# Fitting a nanobody to SpeD, one side chain at a time

How do you grip a surface that is partly oily, partly charged and partly bare backbone? That is the problem at this site on SpeD, a protein from Caudoviricetes, where helices, a strand and loops lie side by side. A binder has to cover the nonpolar patches while compensating each polar group for the water it displaces.

Here is the target: MKHVLFNLKDCLPCNCGSTLLDDEEFVKETLIEAAKIGKLEVLKVETHKFDPQGVTGFALLAESHISIHTWPEDNLARCDLFSCNPDTDYKAVINYMQGRFNSAEVKRWSCNRS

And here is our starting nanobody: EVQLVESGGGLVQPGGSLRLSCAASGFTFSFYYMSWVRQAPGKGLEWIGRIFVYGNTKYNPSLESLVTISRDNSKNTLYLQMNSLRAEDTATYYCARDLGFDSDVSLEDLDYWGQGTTVTVSS

A model of the two together, with the target as the first chain:
């Protein structure tokens, strides 16, 4: 089983002029799809939008979780993925989330928690 | 089943232009980065460029002035426009699904490849 921490850095606004990091529904949708791409079964997804900005999200998965905390003011998201499923596609999850938030740089750490 | 099928290759005169297409199926195309790669006869693989999900691109610096990569997510199609072609651009051209997330591209990040389409530049 593996635990991956990853930061999505330099998340640039899309050409529509909005910041995706501060969009609670977009974050929620992203967690749902990221779990599917990672071959993980979603049980529940919860999000919270902060004042004046920022979103925290958590996807509860059958034997796993994905979490995200956003700092729109810093164009930054801090995420983790923990999974007991050996078939988990960590690379696909990180790739998908980087693309969704238009992040220019990913910094990641991983450890084996067996 | 993930499938990538390149088309549009053929014989072209030096100085000419050519547009290659890559039809994608078996996955949600709009979720993934895509790359073009080429291989000249008797040479190694040469990465051409990557297109991100929102349409921005990154190119091999040596090819940047010669190529333009675009995508149409509504048609699940990747494109490579090549201009001012020279004999040295003769190669088999591949599209590939790109799972990289670093600024520097690694060919090991390309998990599914098409069969390739051959471009021959000859007078």
């Amino acid at each position: 089983m593996k635990h991956v921490l990853f930061n999505l850095k330099d998340c640039l606004p899309c050409n529509c002029g909005s910041t995706l990091l501060d969009d609670e529904e977009f974050v929620k949708e992203t967690l749902i799809e990221a779990a599917k791409i990672g071959k993980l079964e979603v049980l529940k997804v919860e999000t919270h939008k902060f004042d004046p900005q920022g979103v925290t999200g958590f996807a509860l998965l059958a034997e796993s979780h994905i979490s995200i905390h956003t700092w729109p003011e810093d164009n930054l998201a801090r995420c983790d993925l923990f999974s007991c499923n050996p078939d988990t596609d960590y690379k696909a999850v990180i790739n998908y989330m980087q693309g969704r938030f238009n992040s220019a740089e990913v910094k990641r750490w991983s450890c084996n928690r067996s | 089943e993930v499938q990538l099928v390149e088309s549009g290759g053929g014989l072209v005169q030096p100085g000419g232009s050519l547009r290659l297409s890559c039809a994608a199926s078996g996955f949600t195309f709009s979720f993934y980065y895509m790359s073009w790669v080429r291989q000249a006869p008797g040479k190694g693989l040469e990465w051409i460029g990557r297109i991100f999900v929102y349409g921005n691109t990154k190119y091999n610096p040596s090819l940047e002035s010669l190529v333009t990569i675009s995508r149409d997510n509504s048609k699940n199609t990747l494109y490579l426009q090549m201009n001012s072609l020279r004999a040295e651009d003769t190669a088999t051209y591949y599209c590939a699904r790109d799972l990289g997330f670093d600024s520097d591209v690694s060919l090991e990040d390309l998990d599914y490849w098409g069969q390739g389409t051959t471009v021959t530049v000859s007078s």

Every structure and binding effect that follows is a model prediction, with no measurement behind it. Residues are numbered sequentially along each chain, without an antibody scheme. Each round edits the working design, meaning the best nanobody so far.

## Round 1: V53Q

We begin in CDR2, where the binder's V53 rests against G99 in a target helix. Should it become glutamine, recognition of the target is predicted to deteriorate sharply. No reliable pose emerges, and valine stays. Glycine lets a neighbour come very close, so there is probably little room for a longer, polar side chain.

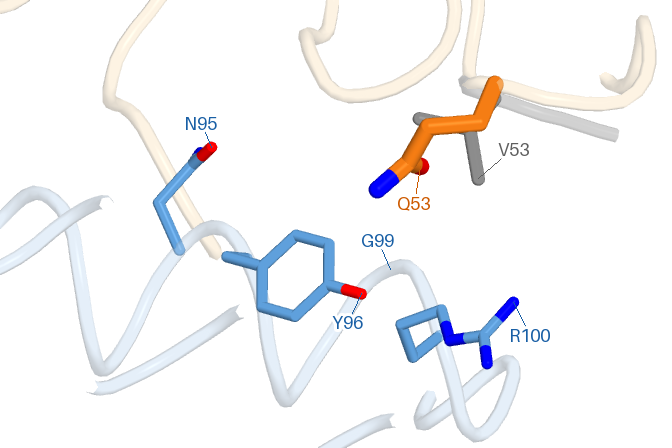
V53Q laid onto the earlier pose, with the old side chain gray, the new one orange, and target N95, Y96, G99 and R100 blue. These views use one predicted model apiece and draw its polar contacts as dashes; the description keeps to bonds found in a majority of the models.

## Round 2: Y33H

In CDR1, Y33 lies across target Q98 and G99. Histidine here is expected to lower affinity greatly, so we keep tyrosine. The variant cannot be placed with confidence, but a smaller, more polar ring may cover this stretch of helix poorly.

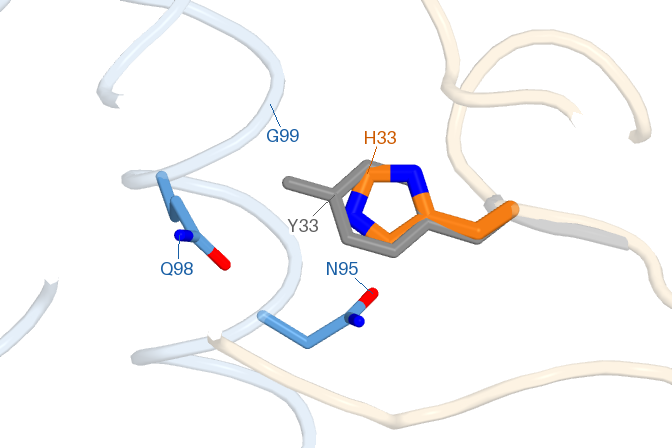
Y33H overlaid on the earlier pose, beside target N95, Q98 and G99.

## Round 3: F101W

Now to CDR3, where F101 touches both the target's helix, at I94 and N95, and its strand, at V106 and R108. The F101W variant, set against the working design, is a much weaker binder in the model and is dropped. Its pose is uncertain; perhaps the fused rings are too broad for this space.

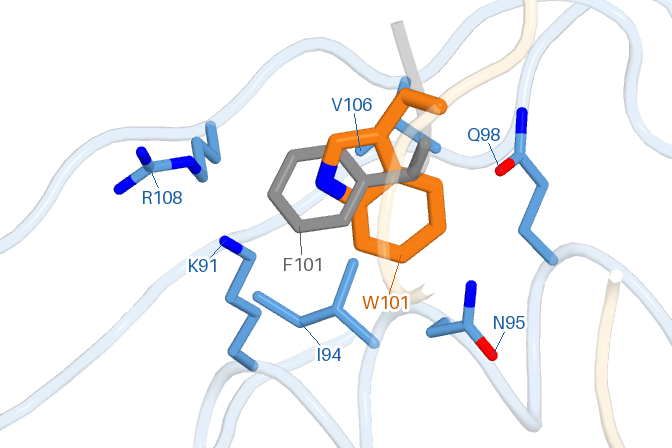
F101W on the earlier pose, among target I94, N95, V106 and R108.

## Round 4: F101T

Threonine puts a short, branched alcohol where that same phenylalanine spans helix and strand. Here's the takeaway: predicted binding deteriorates badly, and phenylalanine stays. We get no dependable structure, though threonine plausibly falls short of the surfaces the ring reaches.

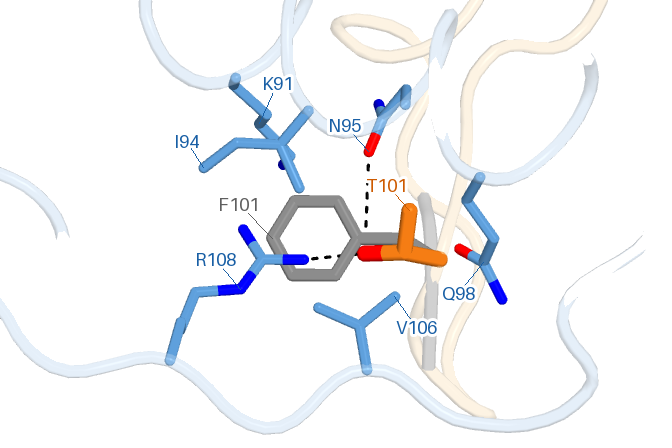
F101T with target K91, I94, N95, Q98, V106 and R108.

## Round 5: F101Y

Tyrosine adds a hydroxyl to the ring that meets target I94, N95, V106 and R108. Once F101Y is made, the modelled interaction is greatly strengthened, and this becomes the working design.

Y101 still lies against target R108, gives up the helix contacts, and forms a backbone-to-backbone hydrogen bond with target V106. Over in CDR2, the binder's N56 gains contact with target L12. Notice that the new bond does not involve the hydroxyl. One reading is that a ring with a polar tip sits differently, bringing the loop alongside the target's strand.

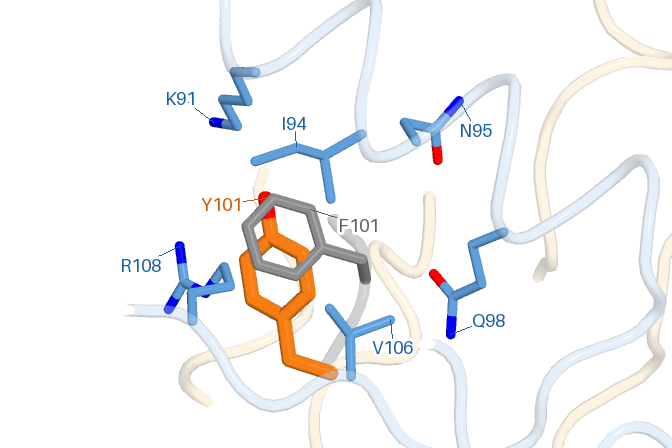
F101Y with target I94, N95, V106 and R108.

## Round 6: Y33W

In this working design, the binder's Y33 covers target Q98, G99 and S103, and hydrogen-bonds to the target backbone at Q98 and S103. On this prediction, tryptophan would make binding far weaker, so Y33 remains. There is no trustworthy pose to inspect. Together with histidine, this suggests that the position needs tyrosine's particular shape and hydroxyl placement.

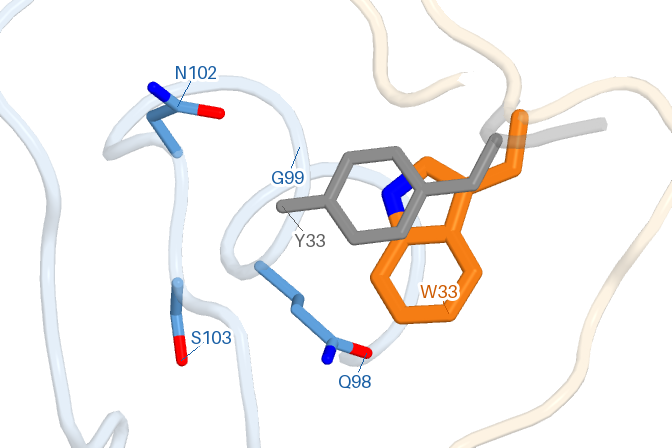
Y33W beside target Q98, G99, N102 and S103.

## Round 7: S103G

The binder has its own S103, in CDR3, which touches target E105. Should it be trimmed to glycine, computed recognition falls steeply, and we retain serine. The complex is left unresolved. Glycine removes the side chain and frees the backbone, which may make the loop costlier to hold in place.

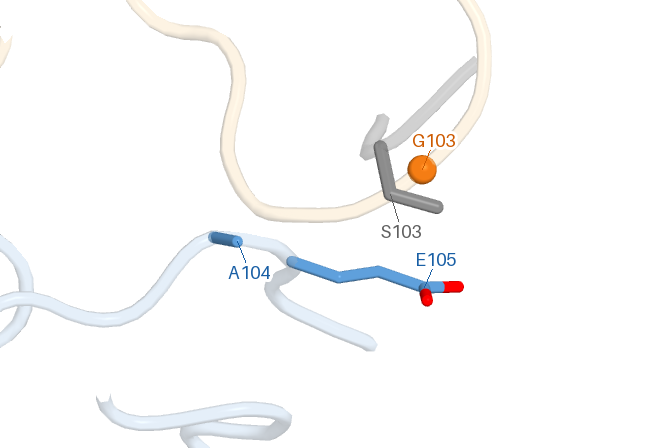
Binder S103G on the earlier pose, near target A104 and E105.

## Round 8: Y54Q

Y54 in CDR2 nestles among target C14, L20, R100 and N102, with a hydrogen bond to the backbone of that arginine. Y54Q is expected to lower affinity substantially and is set aside. No convincing pose results. Glutamine can form hydrogen bonds, but it probably cannot replace a broad ring against cysteine and leucine.

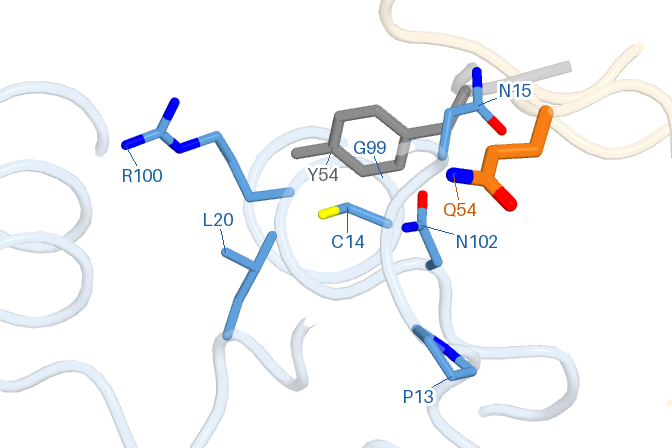
Y54Q among target C14, L20, R100 and N102.

## Round 9: F31Y

Back in CDR1, F31 leans on the target's helical residues I37 and Y96, while its backbone hydrogen-bonds to target N95. Set against the working design, the F31Y variant is a stronger predicted binder, and we carry it forward with Y101.

The ring keeps its contacts with I37 and Y96 and adds a hydrogen bond to target E33. The likely explanation is that the hydroxyl reaches a carboxylate at the rim of a nonpolar patch without sacrificing the packing.

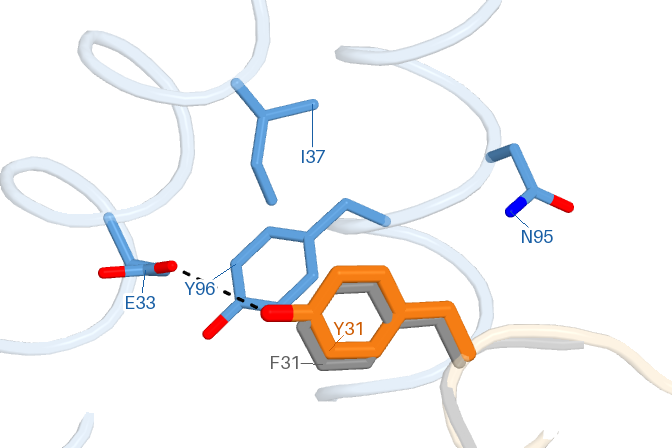
F31Y with target E33, I37, N95 and Y96.

## Round 10: Y101S

The binder's Y101 pairs its backbone with target V106 and rests on target R108. Serine offers a hydroxyl without the ring. The takeaway from the model is that binding deteriorates severely, so tyrosine stays. With no settled pose, we can only infer that a hydroxyl on a short stalk is insufficient.

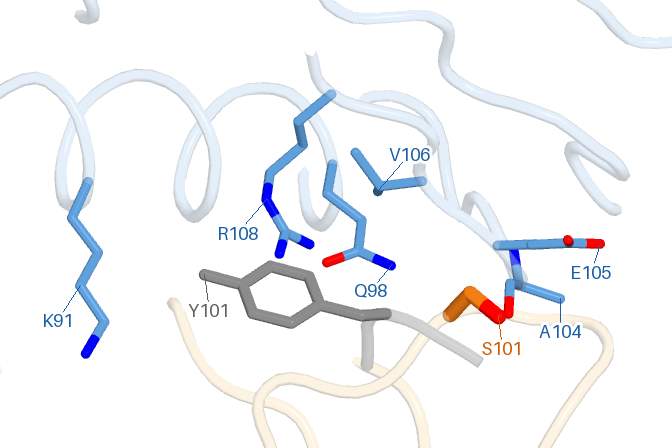
Y101S overlaid on the earlier pose, near target E105, V106 and R108.

## Round 11: Y101Q

Glutamine brings a longer polar side chain to tyrosine's place by target V106 and R108. Once this edit is made, the predicted interaction is badly undermined, and we again keep Y101.

This time we can inspect the contacts. Q101 preserves the backbone bond to V106 and hydrogen-bonds to R108 instead of packing against it. Meanwhile, the binder's Y54 gains target L20 but loses target C16 and R100. Apparently a hydrogen bond to an arginine can be worth less than a ring laid against it.

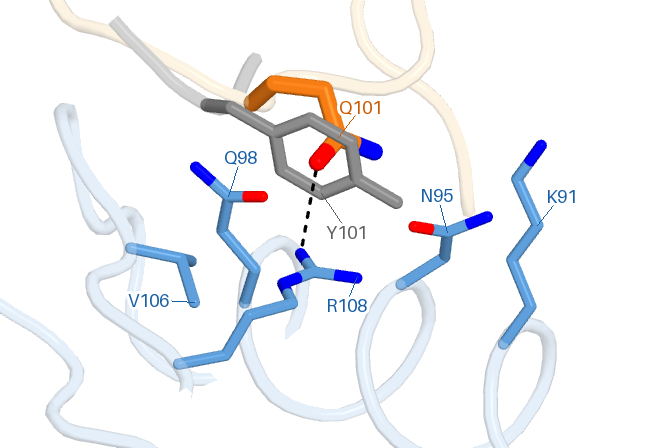
Y101Q with target K91, N95, Q98, V106 and R108.

## Round 12: Y32T

Y32 in CDR1 sits against N95 on the target's helix. On this prediction, threonine would make binding much weaker, and the edit is discarded.

T32 has no lasting contact with the target. The binder's Y54 gains a backbone hydrogen bond to target N15 but leaves target C16, its Y31 loses the bond to target E33, and its F52 leaves target N102. Such scattered changes suggest that Y32 helps seat both CDR1 and CDR2.

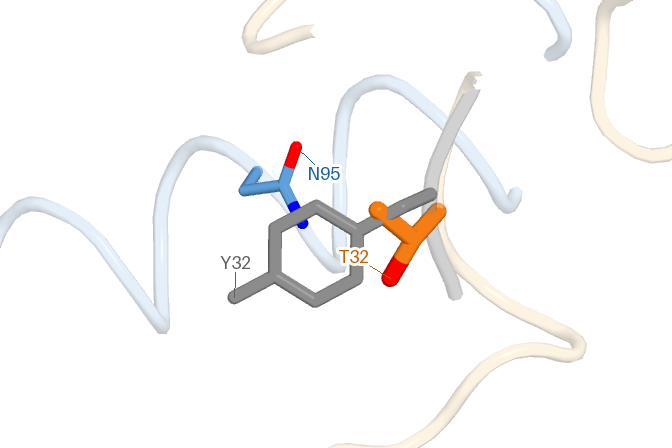
Y32T beside target N95.

## Round 13: R50F

R50 in CDR2 only grazes target A104. Should phenylalanine replace it, recognition is predicted to deteriorate markedly, so arginine stays. The variant has no reliable pose, and so faint a contact does not explain the loss. The arginine may instead support the binder's own loops.

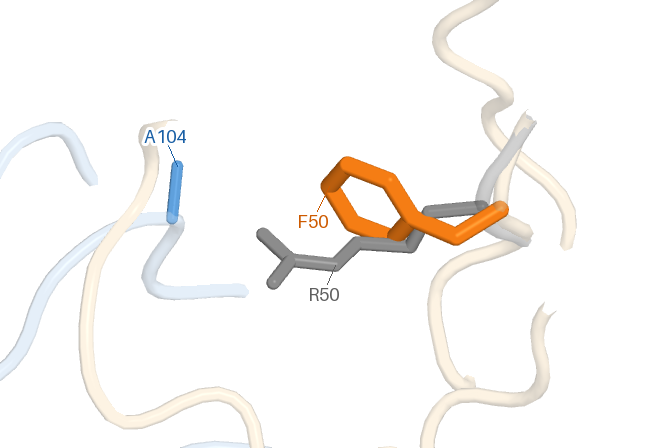
R50F on the earlier pose, near target A104.

## Round 14: F52K

Nearby, the binder's F52 covers target L12, N102 and A104, where loops meet the strand. Lysine here is expected to cost a great deal of affinity, and we keep the ring. The model offers no firm placement. Burying a charge against leucine and alanine would probably be expensive.

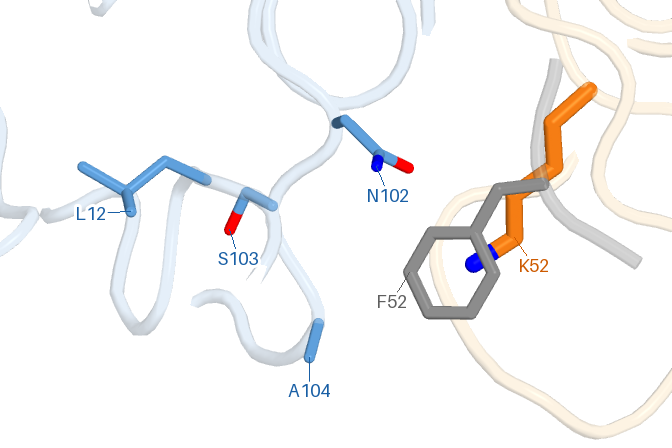
F52K with target L12, N102, S103 and A104.

## Round 15: N56D

N56 in CDR2 touches target L12 and hydrogen-bonds to target N102 and the backbone of target P13. Compared with the working design, the aspartate variant is computed to be a far weaker binder, so N56 remains.

Its pose is uncertain, but chemistry suggests a reason. Proline's backbone can only accept a hydrogen bond. Asparagine can donate one, whereas charged aspartate, despite its similar shape, cannot.

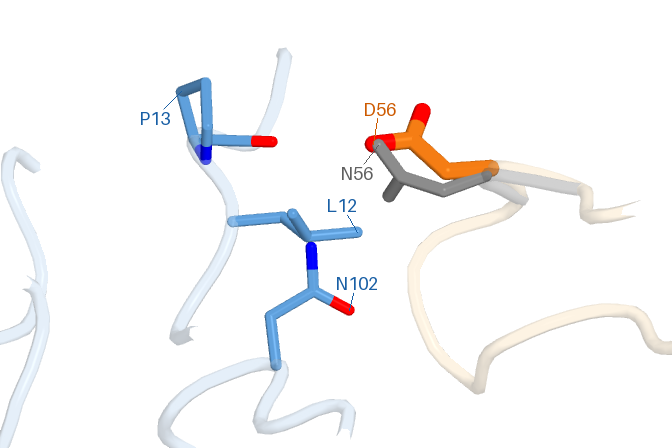
N56D overlaid on the earlier pose, with target L12, P13 and N102.

## Round 16: Y101D

Aspartate places a negative charge where the binder's Y101 meets target V106 and the positive R108. Here's the takeaway: modelled binding deteriorates drastically, and tyrosine stays. No credible pose appears. As with serine and glutamine, the missing ring is the likely cost, and an opposite charge nearby does not seem to repay it.

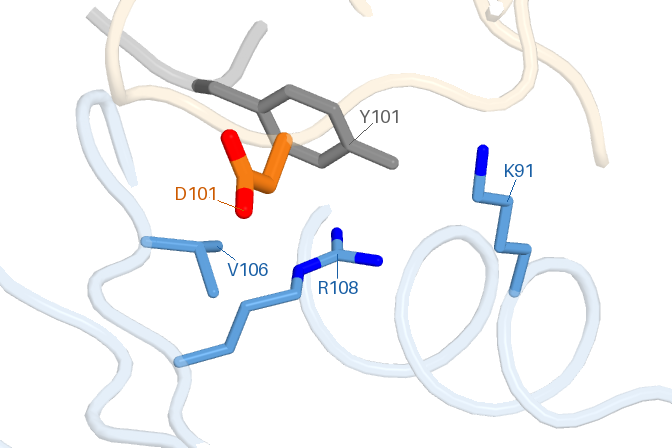
Y101D beside target K91, V106 and R108.

## Round 17: Y32P

We return to the binder's Y32, resting on target N95. Once it becomes proline, the computed interaction is severely undermined, and we leave the edit behind. We have no dependable structure. Like threonine, proline removes the aromatic ring, and its constrained backbone may also distort CDR1.

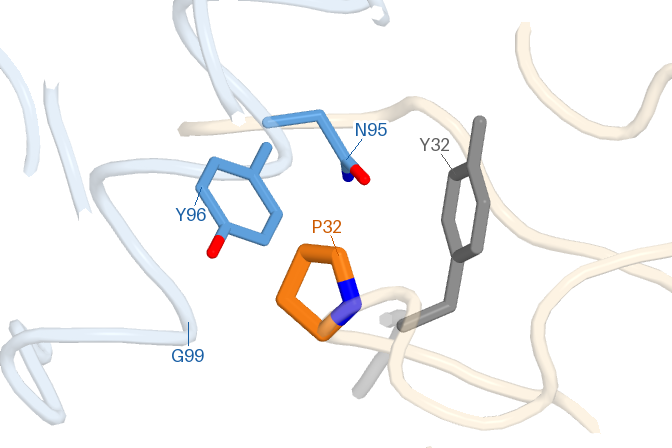
Y32P with target N95, Y96 and G99.

## Round 18: Y31K

The binder's Y31 hydrogen-bonds to target E33 and lies on target I37 and Y96. On this prediction, lysine would make binding far weaker, so Y31 is retained. The variant cannot be positioned reliably. Lysine could in principle pair with the glutamate, but it probably forfeits the flat packing surface that phenylalanine and tyrosine share.

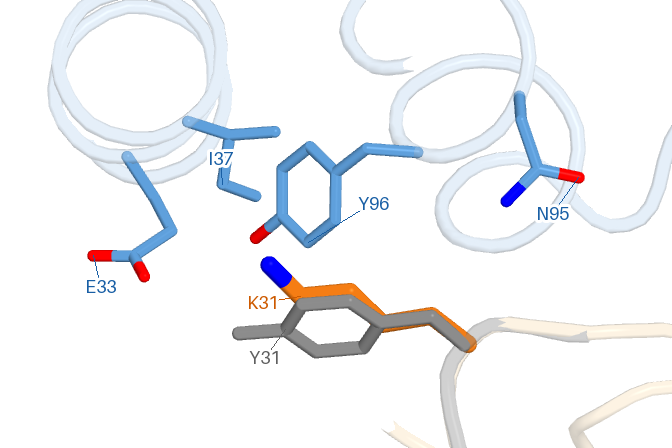
Y31K on the earlier pose, among target E33, I37, N95 and Y96.

## Round 19: S103K

The binder's S103 touches target E105 and, in this working design, shares a backbone hydrogen bond with target A104. Should it become lysine, recognition is predicted to improve, and we carry the edit forward.

K103 lies against E105, though the backbone bond to A104 is no longer seen. A long, positive side chain plausibly suits this acidic neighbour, where glycine offers nothing. No salt bridge is modelled, however, so the contacts alone do not explain the gain.

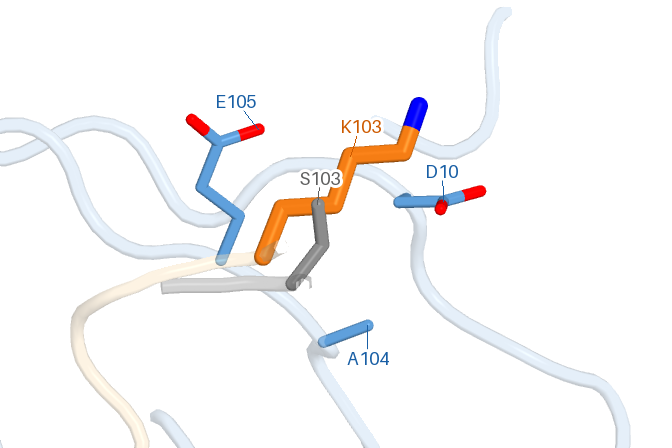
Binder S103K with target D10, A104 and E105.

## F31Y/F101Y/S103K together

The best design of the series carries F31Y/F101Y/S103K. It is predicted to bind far better than the starting nanobody, and its interface is modelled with confidence.

Here is its sequence: EVQLVESGGGLVQPGGSLRLSCAASGFTFSYYYMSWVRQAPGKGLEWIGRIFVYGNTKYNPSLESLVTISRDNSKNTLYLQMNSLRAEDTATYYCARDLGYDKDVSLEDLDYWGQGTTVTVSS

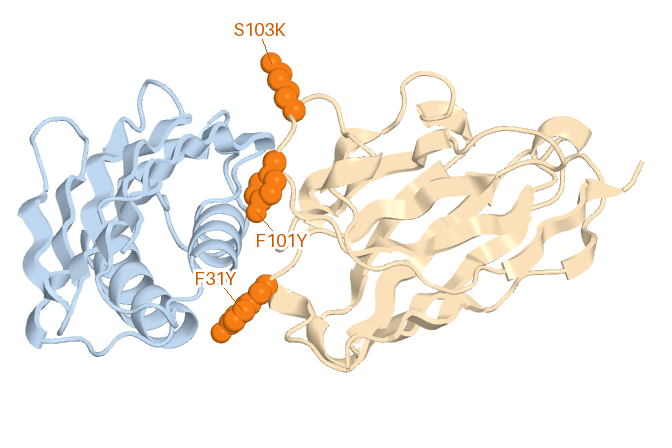
The whole complex, with the target pale blue, the binder pale orange and the F31Y/F101Y/S103K side chains as orange spheres.

## What SpeD asks of a binder

Against the target's helices, the predictions favor a run of tyrosines in CDR1. Y31 covers target I37 and Y96 while reaching E33, Y32 rests on target N95, and Y33 bonds to the target's backbone.

In CDR2, they favor rings at 52 and 54 against the target's loops, a compact valine at 53 opposite target G99, and a hydrogen-bond donor, asparagine, at 56. R50 appears worth keeping despite its slight contact.

Along the strand, they favor tyrosine at binder position 101, paired with the backbone of target V106 and lying on target R108, and lysine at binder position 103 beside target E105.

They argue against trading these rings for small, polar or charged side chains, even when an opposite charge is close by. They also disfavor tryptophan at binder positions 33 and 101, proline at 32 and glycine at 103. At this site, added polarity fares best in the model when it comes on a side chain that still packs against the target.